The target is a bacterial recombinase family protein.

Target sequence: MLKYFIYCRKSTEEEERQILSIEAQLTELREYANREGLLIINEFTESKTAKEPGRPVFNQMVSEIEQGSAQDILAWNPDRLVRNSVDGGKIIYLVATGKIQSLKFPTLSK

Starting nanobody, numbered sequentially along the chain: QVQLVETGGGLVQAGGSLRLSCAASGNSISDYTVGWYRQAPGKQRELVAAIFSSGSTIYADSVQGRFTISRDNAKNAVYLQMNSLTPEDTAVYFCNAIRFAGAGSSRVANYWGQGTQVTVSS

Predicted starting complex, target first:
């Protein structure tokens, strides 16, 4: 059975467009995981701040994947996970080296 | 189902340029994220550059400004233009193609090429 982490983050520019809150994202992802029978090991949320440097919660999640705690990530869409060059590079490296076996985005149709 | 073949490696003097090609067969890689990786003897494989299906690109800090990744979907190929090469760029360069899974339960697709040697002499 594959072990999943949930990762949620709110974009700084999405507040004006009434985009889903972190709580709403978590609710949708938990319901998806329940319907699909996914084993959720932990949930990681990255809150917006006015001057938040980097992504410490994302980095913690990546570290736990590298240690073998989980092999899979469930996130709302790719923009939440692979938006910038640094984070995208870490994720594709983990997929390429076999540390991540599944990357699920319920908003993707394919 | 996807086979990747790297070409274009070789010996070059410092300051020179090389263009690597990653040709795909078996299936289209137009919706794949394609990356170039390199591995020097005794070191771990590291990501050099990647191009997403959207056309967005990323680069390692050590190659930023010197290397350019590009995609030609008509030829089912991805390229790495390497300029201003230094001996520290000496490594085997590998092509990797990944397709992320959407809704459903499919695993990611993940394919590697066999690598091409790049040697930069002083």
């Amino acid at each position: 059975m594959l072990k999943y982490f949930i990762y949620c983050r709110k974009s700084t520019e999405e507040e004006e467009r009434q985009i889903l809150s972190i709580e709403a994202q978590l609710t949708e992802l938990r319901e998806y995981a329940n319907r699909e029978g996914l084993l959720i090991i932990n949930e990681f949320t990255e809150s917006k701040t006015a001057k938040e440097p980097g992504r410490p919660v994302f980095n913690q999640m990546v570290s736990e994947i590298e240690q073998g705690s989980a092999q899979d990530i469930l996130a709302w869409n790719p923009d939440r996970l692979v938006r910038n060059s640094v984070d995208g590079g870490k994720i594709i490296y983990l997929v390429a080296t076999g540390k991540i076996q599944s990357l699920k985005f319920p908003t993707l149709s394919k | 189902q996807v086979q990747l073949v790297e070409t274009g490696g070789g010996l070059v003097q410092a300051g020179g340029s090389l263009r690597l090609s990653c040709a795909a067969s078996g299936n289209s890689i137009s919706d794949y994220t394609v990356g170039w990786y390199r591995q020097a003897p005794g070191k771990q494989r590291e990501l050099v550059a990647a191009i997403f299906s959207s056309g967005s690109t990323i680069y390692a800090d050590s190659v930023q400004g010197r290397f350019t990744i590009s995609r030609d979907n008509a030829k089912n190929a991805v390229y790495l233009q390497m300029n201003s090469l230094t001996p520290e760029d000496t490594a085997v360069y590998f092509c990797n193609a990944i397709r992320f899974a959407g809704a459903g339960s499919s695993r990611v697709a993940n394919y590697w090429g066999q690598g091409t040697q790049v040697t930069v002499s002083s």

All structures and binding effects here are predictions from modelled interfaces, not measurements.

## Design 1

I98F+A101W+G104E is a far poorer predicted binder than the starting nanobody. In CDR3, Ile98 originally rests against the target's helical Ile92 and Val95, while Ala101 and Gly104 only graze the target. The variant has no reliable pose, so crowding by the new rings is only a possible explanation.

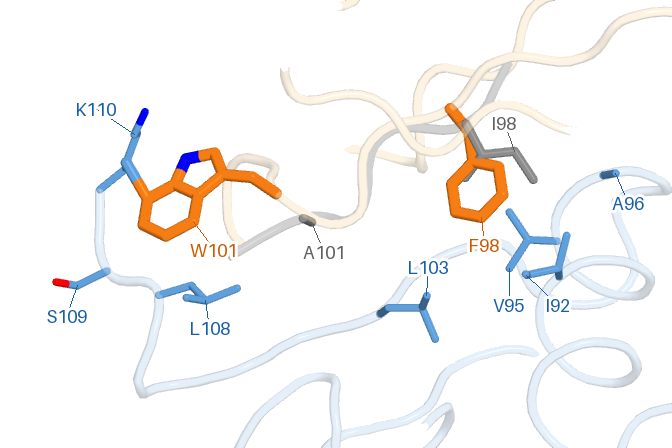
A101W and I98F near target Ile92, Val95, Leu103 and Leu108, with old side chains gray, new ones orange and target residues blue. Dashes in these pictures mark polar contacts in a single prediction; some don't hold up in repeat predictions, and the text doesn't count them.

## Design 2

F52V+I98F+N110A is predicted to be very harmful. It shrinks CDR2's Phe52, which lies against target Ile92, and removes the Asn110 amide that hydrogen-bonds to the backbone of target Val95 and Ala96. Either loss could matter, as could the repeated Phe98, but no dependable pose emerges.

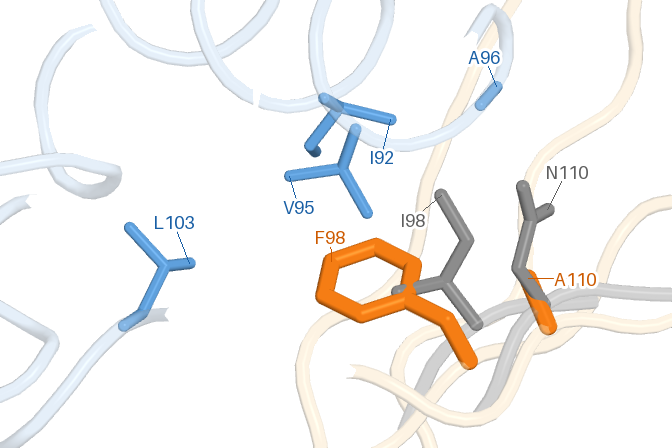
I98F and N110A beside target Ile92, Val95 and Ala96.

## Design 3

With I58L+N96S+A101P, predicted binding is much weaker. CDR2's Ile58 contacts target Ser85 in the starting model, whereas the nanobody's Asn96 and Ala101 are peripheral. The variant cannot be placed confidently, and these modest contacts do not explain the drop.

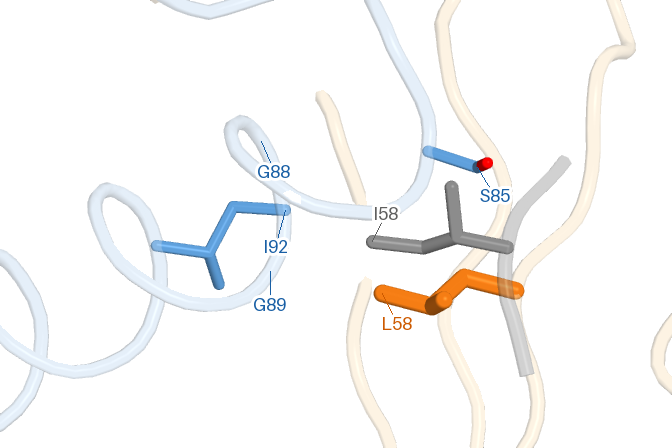
I58L near target Ser85, Gly89 and Ile92.

## Design 4

A50S+I58T+A103V ranks worse than the start. It makes two CDR2 positions more polar, near target Ile92 and Ser85. Ala103 pairs backbone to backbone with target Leu108, a bond valine could in principle keep. With the pose uncertain, the cause stays open.

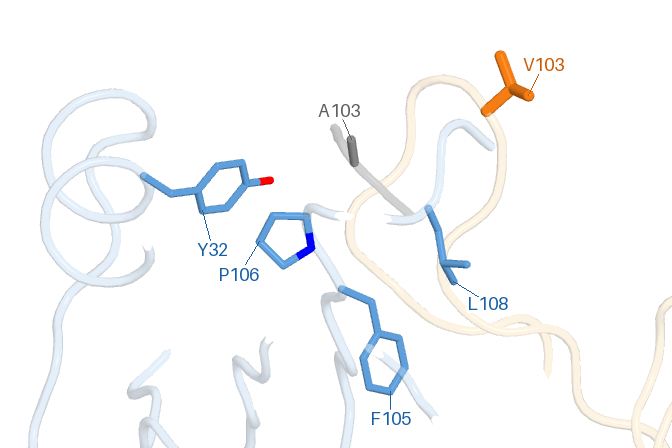
A103V laid onto the earlier pose, near target Tyr32, Pro106 and Leu108.

## Design 5

N96T+F100M+G104D ranks far worse. The nanobody's Phe100 sits against target Leu103 and Phe105, and flexible methionine may fill that space less well. As in design 1, an acid also replaces Gly104, but no credible pose is available to separate these effects.

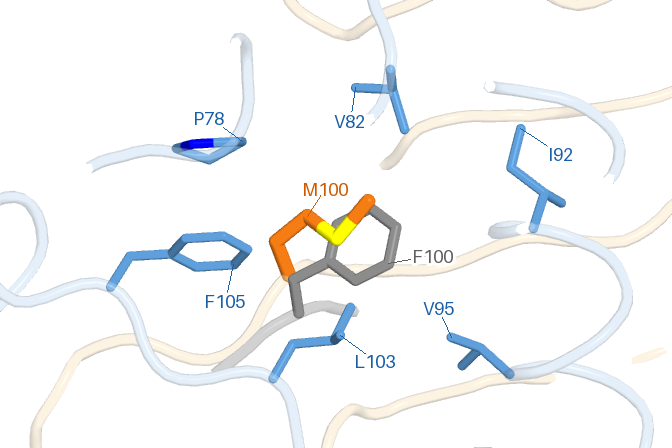
F100M among target Val82, Leu103 and Phe105.

## Design 6

Predicted binding is far weaker for T33L+I58G+A101Y, so the start remains the best design so far. CDR1's Thr33 touches target Ile92, where leucine may be too long. Glycine removes the side chain that meets target Ser85, and tyrosine adds bulk to CDR3. The resulting pose is unreliable.

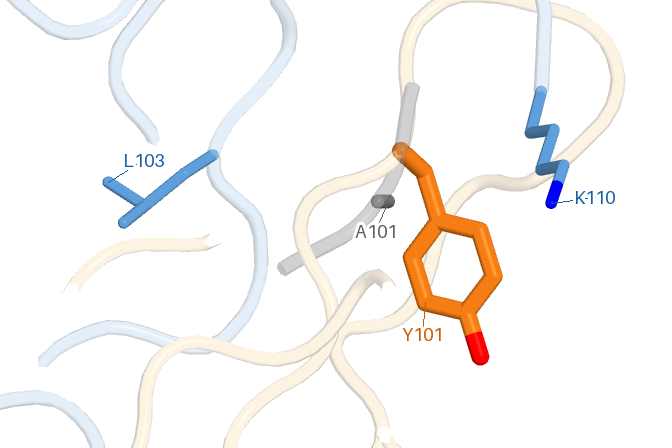
A101Y near target Leu103 and Lys110.

## Design 7

T33V+A103R+G104A is predicted to be helpful and becomes the best design so far. Val33 keeps the contact with target Ile92, replacing threonine's hydroxyl with a methyl suited to that nonpolar neighbour.

Arg103 retains the backbone pairing with target Leu108, reaches target Tyr32 and Pro106, and hydrogen-bonds to the Pro106 backbone, despite the like charge of nearby target Arg35. Ala104 meets target Lys110, while the nanobody's Gly102 and Ser105 gain backbone hydrogen bonds to target Lys104 and Lys110. A better-anchored CDR3 may explain the gain, though no edit is isolated.

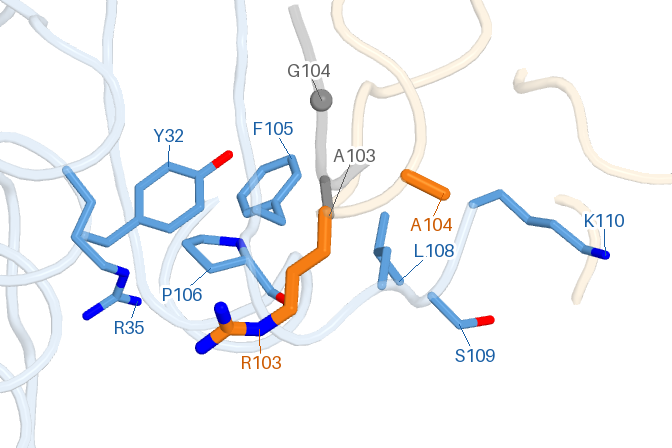
A103R and G104A near target Tyr32, Arg35, Pro106, Leu108 and Lys110.

## Design 8

V33A+A101L+G102Y is a much poorer predicted binder than design 7. Alanine trims the side chain facing target Ile92. In design 7, Ala101 and Gly102 form backbone hydrogen bonds with target Leu103, Lys104, Phe105 and Lys110. Larger residues might disrupt that close approach, though the variant's placement is unresolved.

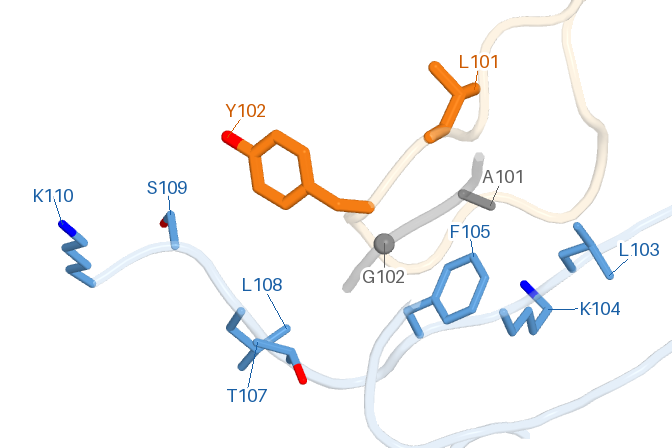
G102Y and A101L near target Leu103, Lys104, Phe105 and Lys110.

## Design 9

F52W+A101P+V108L ranks better than design 7 and is carried forward. Trp52 keeps contact with target Ile92, covers Gly88 and hydrogen-bonds to the Val82 backbone, which phenylalanine's ring cannot do. Pro101 trades alanine's backbone bonds for packing against target Leu103 and Phe105, and Leu108 keeps valine's contacts with target Val95 and Ser102.

The nanobody's Phe100 shifts from target Pro78 and Phe105 toward Ile91 and Ile92, and its Leu47 leaves target Gly89. Since A101P also appeared in the much poorer design 3, its value may depend on the accompanying residues.

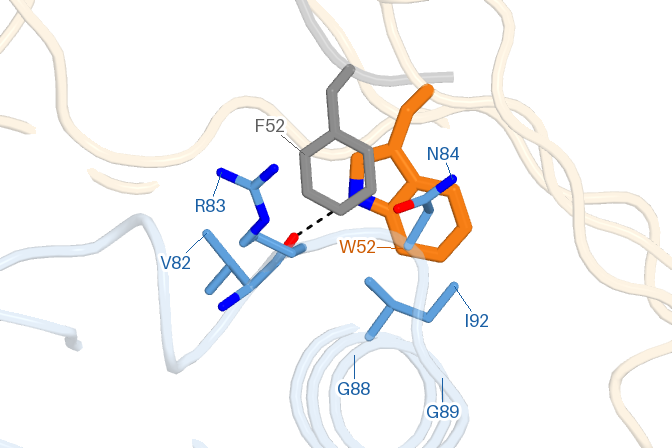
F52W beside target Val82, Gly88 and Ile92.

## Design 10

S56Y+L108P+N110I ranks far below design 9. CDR2's Ser56 has no steady contact to lose. Proline, however, may distort CDR3 where Leu108 meets target Val95 and Ser102, and isoleucine cannot reproduce the hydrogen bonds of the Asn110 side chain. No trustworthy pose is found.

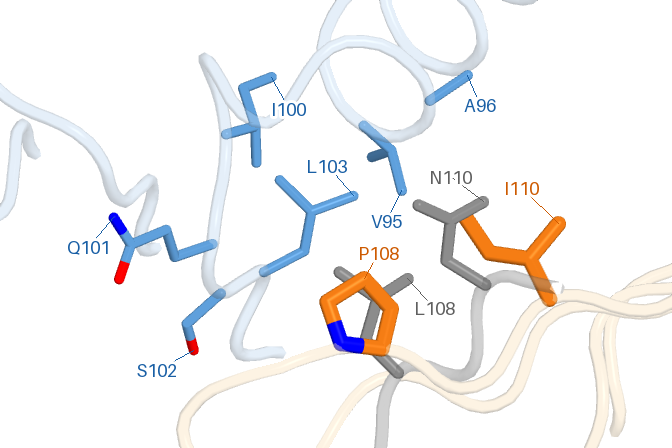
L108P and N110I near target Val95, Ala96 and Ser102.

## Design 11

W52F+P101F+N110V is predicted to be strongly harmful. Phe52 contacts target Val82, Arg83 and Ile92 but lacks tryptophan's hydrogen bond. Phe101 loses proline's hold on target Leu103 and Phe105, and Val110 touches target Ala96 without asparagine's bonds to the backbone. The nanobody's Phe100 also leaves target Ile91 and Ile92. Together, these losses suggest that hydrophobicity cannot replace specific polar contacts and fit.

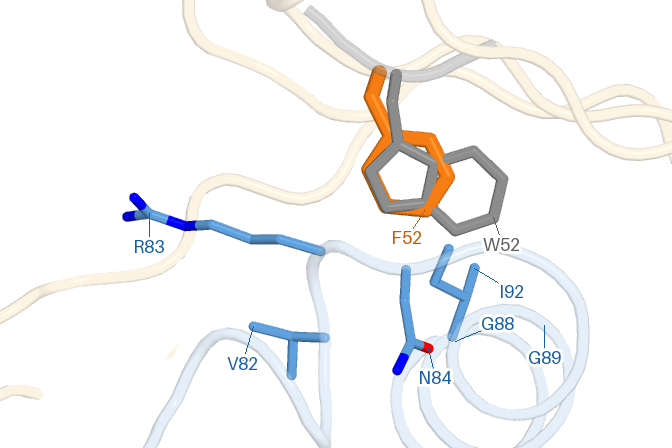
W52F beside target Val82, Arg83 and Ile92.

## Design 12

For S56R+I98M+G102D, predicted binding is much weaker. Arg56 gains contact with target Ser85, Met98 keeps isoleucine's contacts with target Ile92, Val95 and Ala96, and Asp102, like glycine, only brushes target Leu108. The clearer losses involve unedited nanobody residues: Trp52 no longer bonds to target Val82, and Leu108 leaves target Ser102. The edits may therefore disturb how the loops sit.

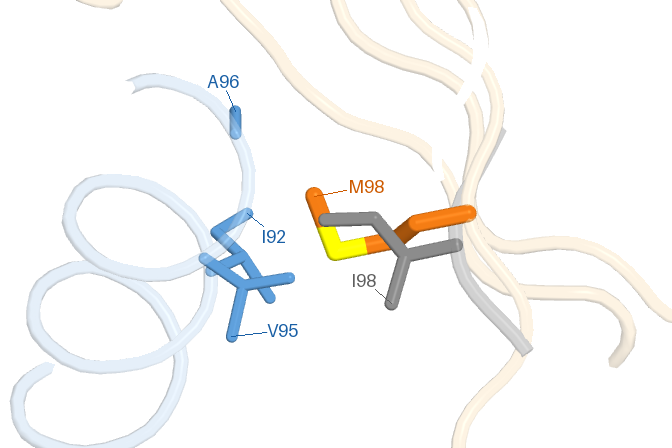
I98M against target Ile92, Val95 and Ala96.

## Design 13

V33R+I58L+N110L is a far poorer predicted binder than design 9. A long, charged side chain replaces Val33 beside nonpolar target Ile92, and the Asn110 amide is removed again. Both are plausible liabilities, whereas Ile58 now makes only glancing contact. The variant has no reliable pose to confirm either.

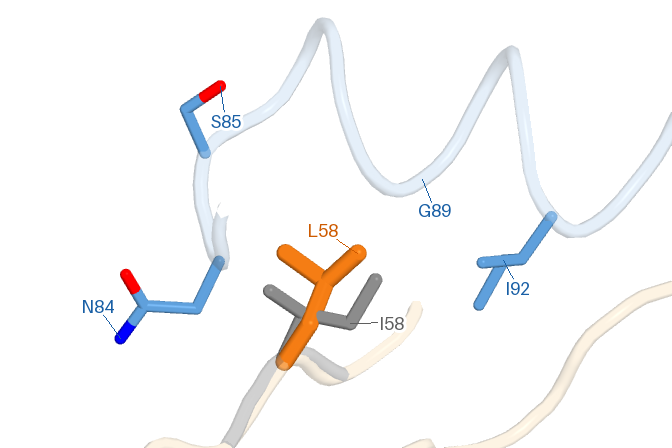
I58L laid onto the earlier pose, near target Ser85, Gly89 and Ile92.

## Design 14

W52R+N96F+L108Y ranks far worse. Arginine can donate hydrogen bonds but lacks the broad ring that Trp52 lays over target Gly88 and Ile92. The new aromatic residues might crowd the target near Ala96 and Val95, although the pose is too uncertain to tell.

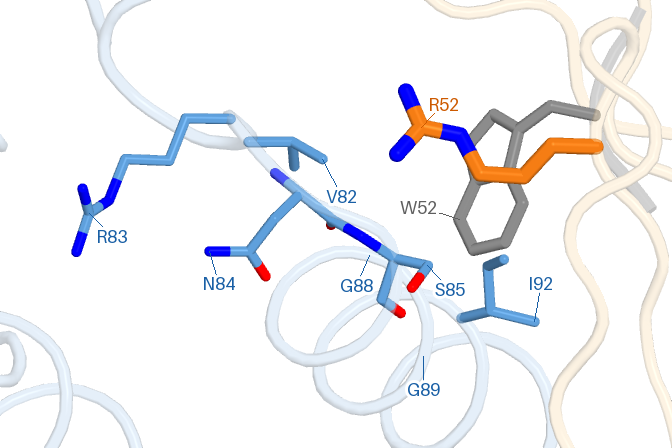
W52R near target Val82, Gly88 and Ile92.

## Design 15

V33N+F100W+P101I is predicted to be very harmful. Asparagine brings a polar group toward target Ile92, and tryptophan enlarges a residue already surrounded by target Val82, Ile91, Ile92 and Leu103. Isoleucine removes proline's constraint on CDR3. No convincing pose shows which matters most.

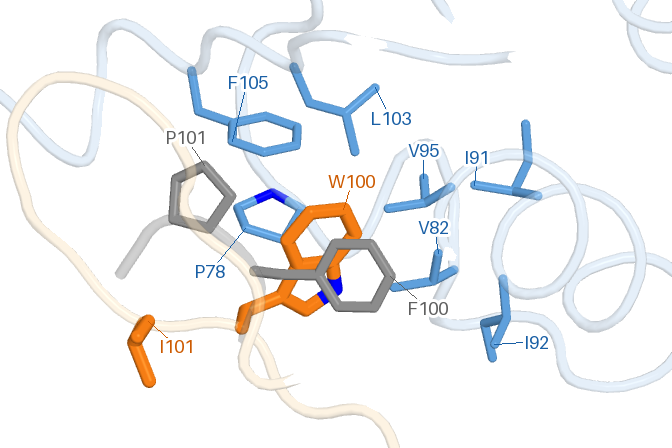
F100W and P101I among target Val82, Ile91, Ile92, Leu103 and Phe105.

## Design 16

Predicted binding is far weaker with W52E+S56H+N110Y, leaving design 9 the best design so far. Glutamate cannot donate tryptophan's hydrogen bond to target Val82, and tyrosine probably overshoots the backbone groups that Asn110 reaches. His56 replaces a residue without steady contacts. The variant's placement is again doubtful.

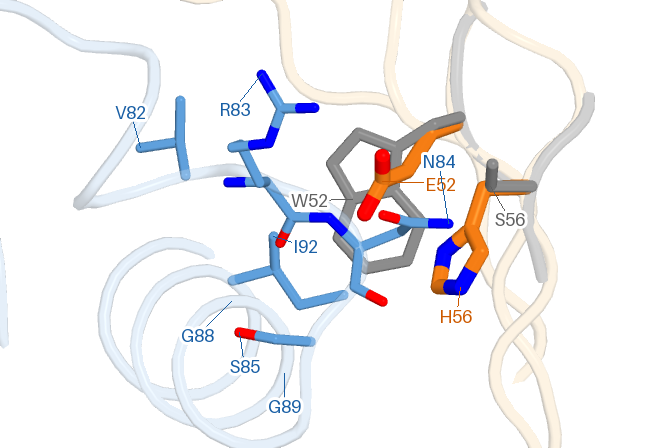
W52E and S56H laid onto the earlier pose, near target Val82, Asn84 and Ile92.

## Design 17

F100L+G102S+S106D is a better predicted binder than design 9 and is kept. Leu100 retains target Val82 but gives up Ile91, Ile92 and Leu103. Ser102 only skims target Leu108, and Asp106, like the serine before it, has no steady contact.

The gains come from neighbours: the nanobody's Arg103 now lies against target Lys110 and hydrogen-bonds to its backbone, while Ala104 meets target Leu108. CDR3 may be settling into a better shape, since the edited residues' own contacts do not explain the improvement.

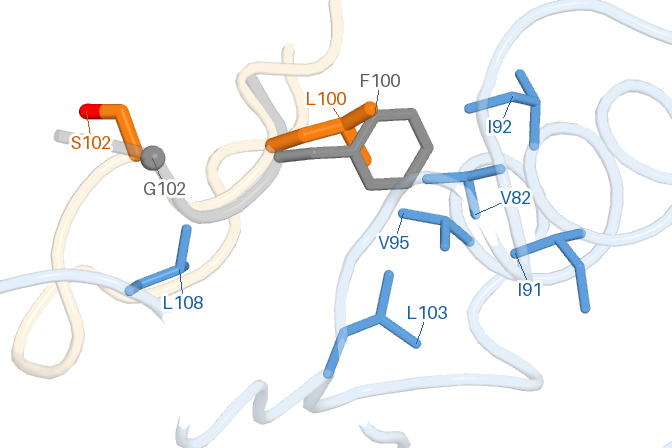
F100L and G102S near target Val82, Ile92, Leu103 and Leu108.

## What the predictions favor

Design 17 is the best overall and a far better predicted binder than the start, with a confidently modelled interface. It carries T33V+F52W+F100L+A101P+G102S+A103R+G104A+S106D+V108L.

Final sequence: QVQLVETGGGLVQAGGSLRLSCAASGNSISDYVVGWYRQAPGKQRELVAAIWSSGSTIYADSVQGRFTISRDNAKNAVYLQMNSLTPEDTAVYFCNAIRLPSRASDRLANYWGQGTQVTVSS

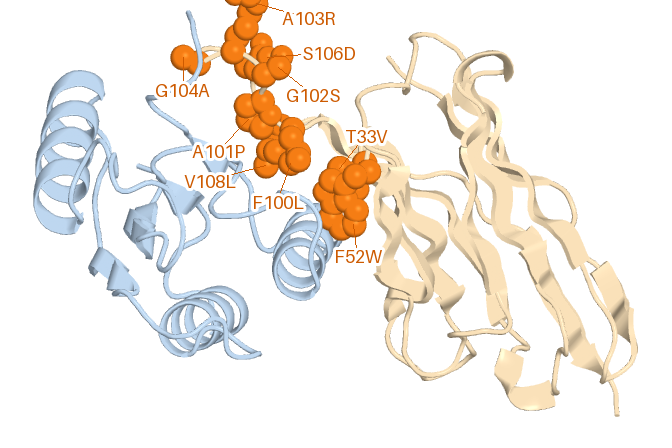
The final complex, with the target pale blue, the nanobody pale orange and side chains that differ from the start as orange spheres.

Because edits always came in groups, preferences at single positions are inferences. The predictions favor nonpolar cover for the target helix at Ile92, Val95 and Ala96, supplied by the nanobody's Val33, Trp52, Ile98 and Leu108. Framework residues Tyr37, Arg45 and Trp112 hold target Tyr93 and Ala96 and are worth preserving, though they were never varied.

They also favor donors aimed at the target backbone: Trp52 for Val82, and Asn110 for Val95 and Ala96. Every design replacing Asn110, or Trp52 once it was present, ranked far worse. Keep the nanobody's Ser56 small and polar too, as it hydrogen-bonds to target Asn84 in the final model.

In CDR3, the favored arrangement puts Leu100 against target Val82, compact Pro101 against target Leu103 and Phe105, and Arg103 and Ala104 along target Leu108 to Lys110. Avoid aromatics at nanobody position 98, bulky residues at 101 and 102, acids at 102 and 104, and long or strongly polar side chains at 33, all of which appeared only in much poorer predicted binders.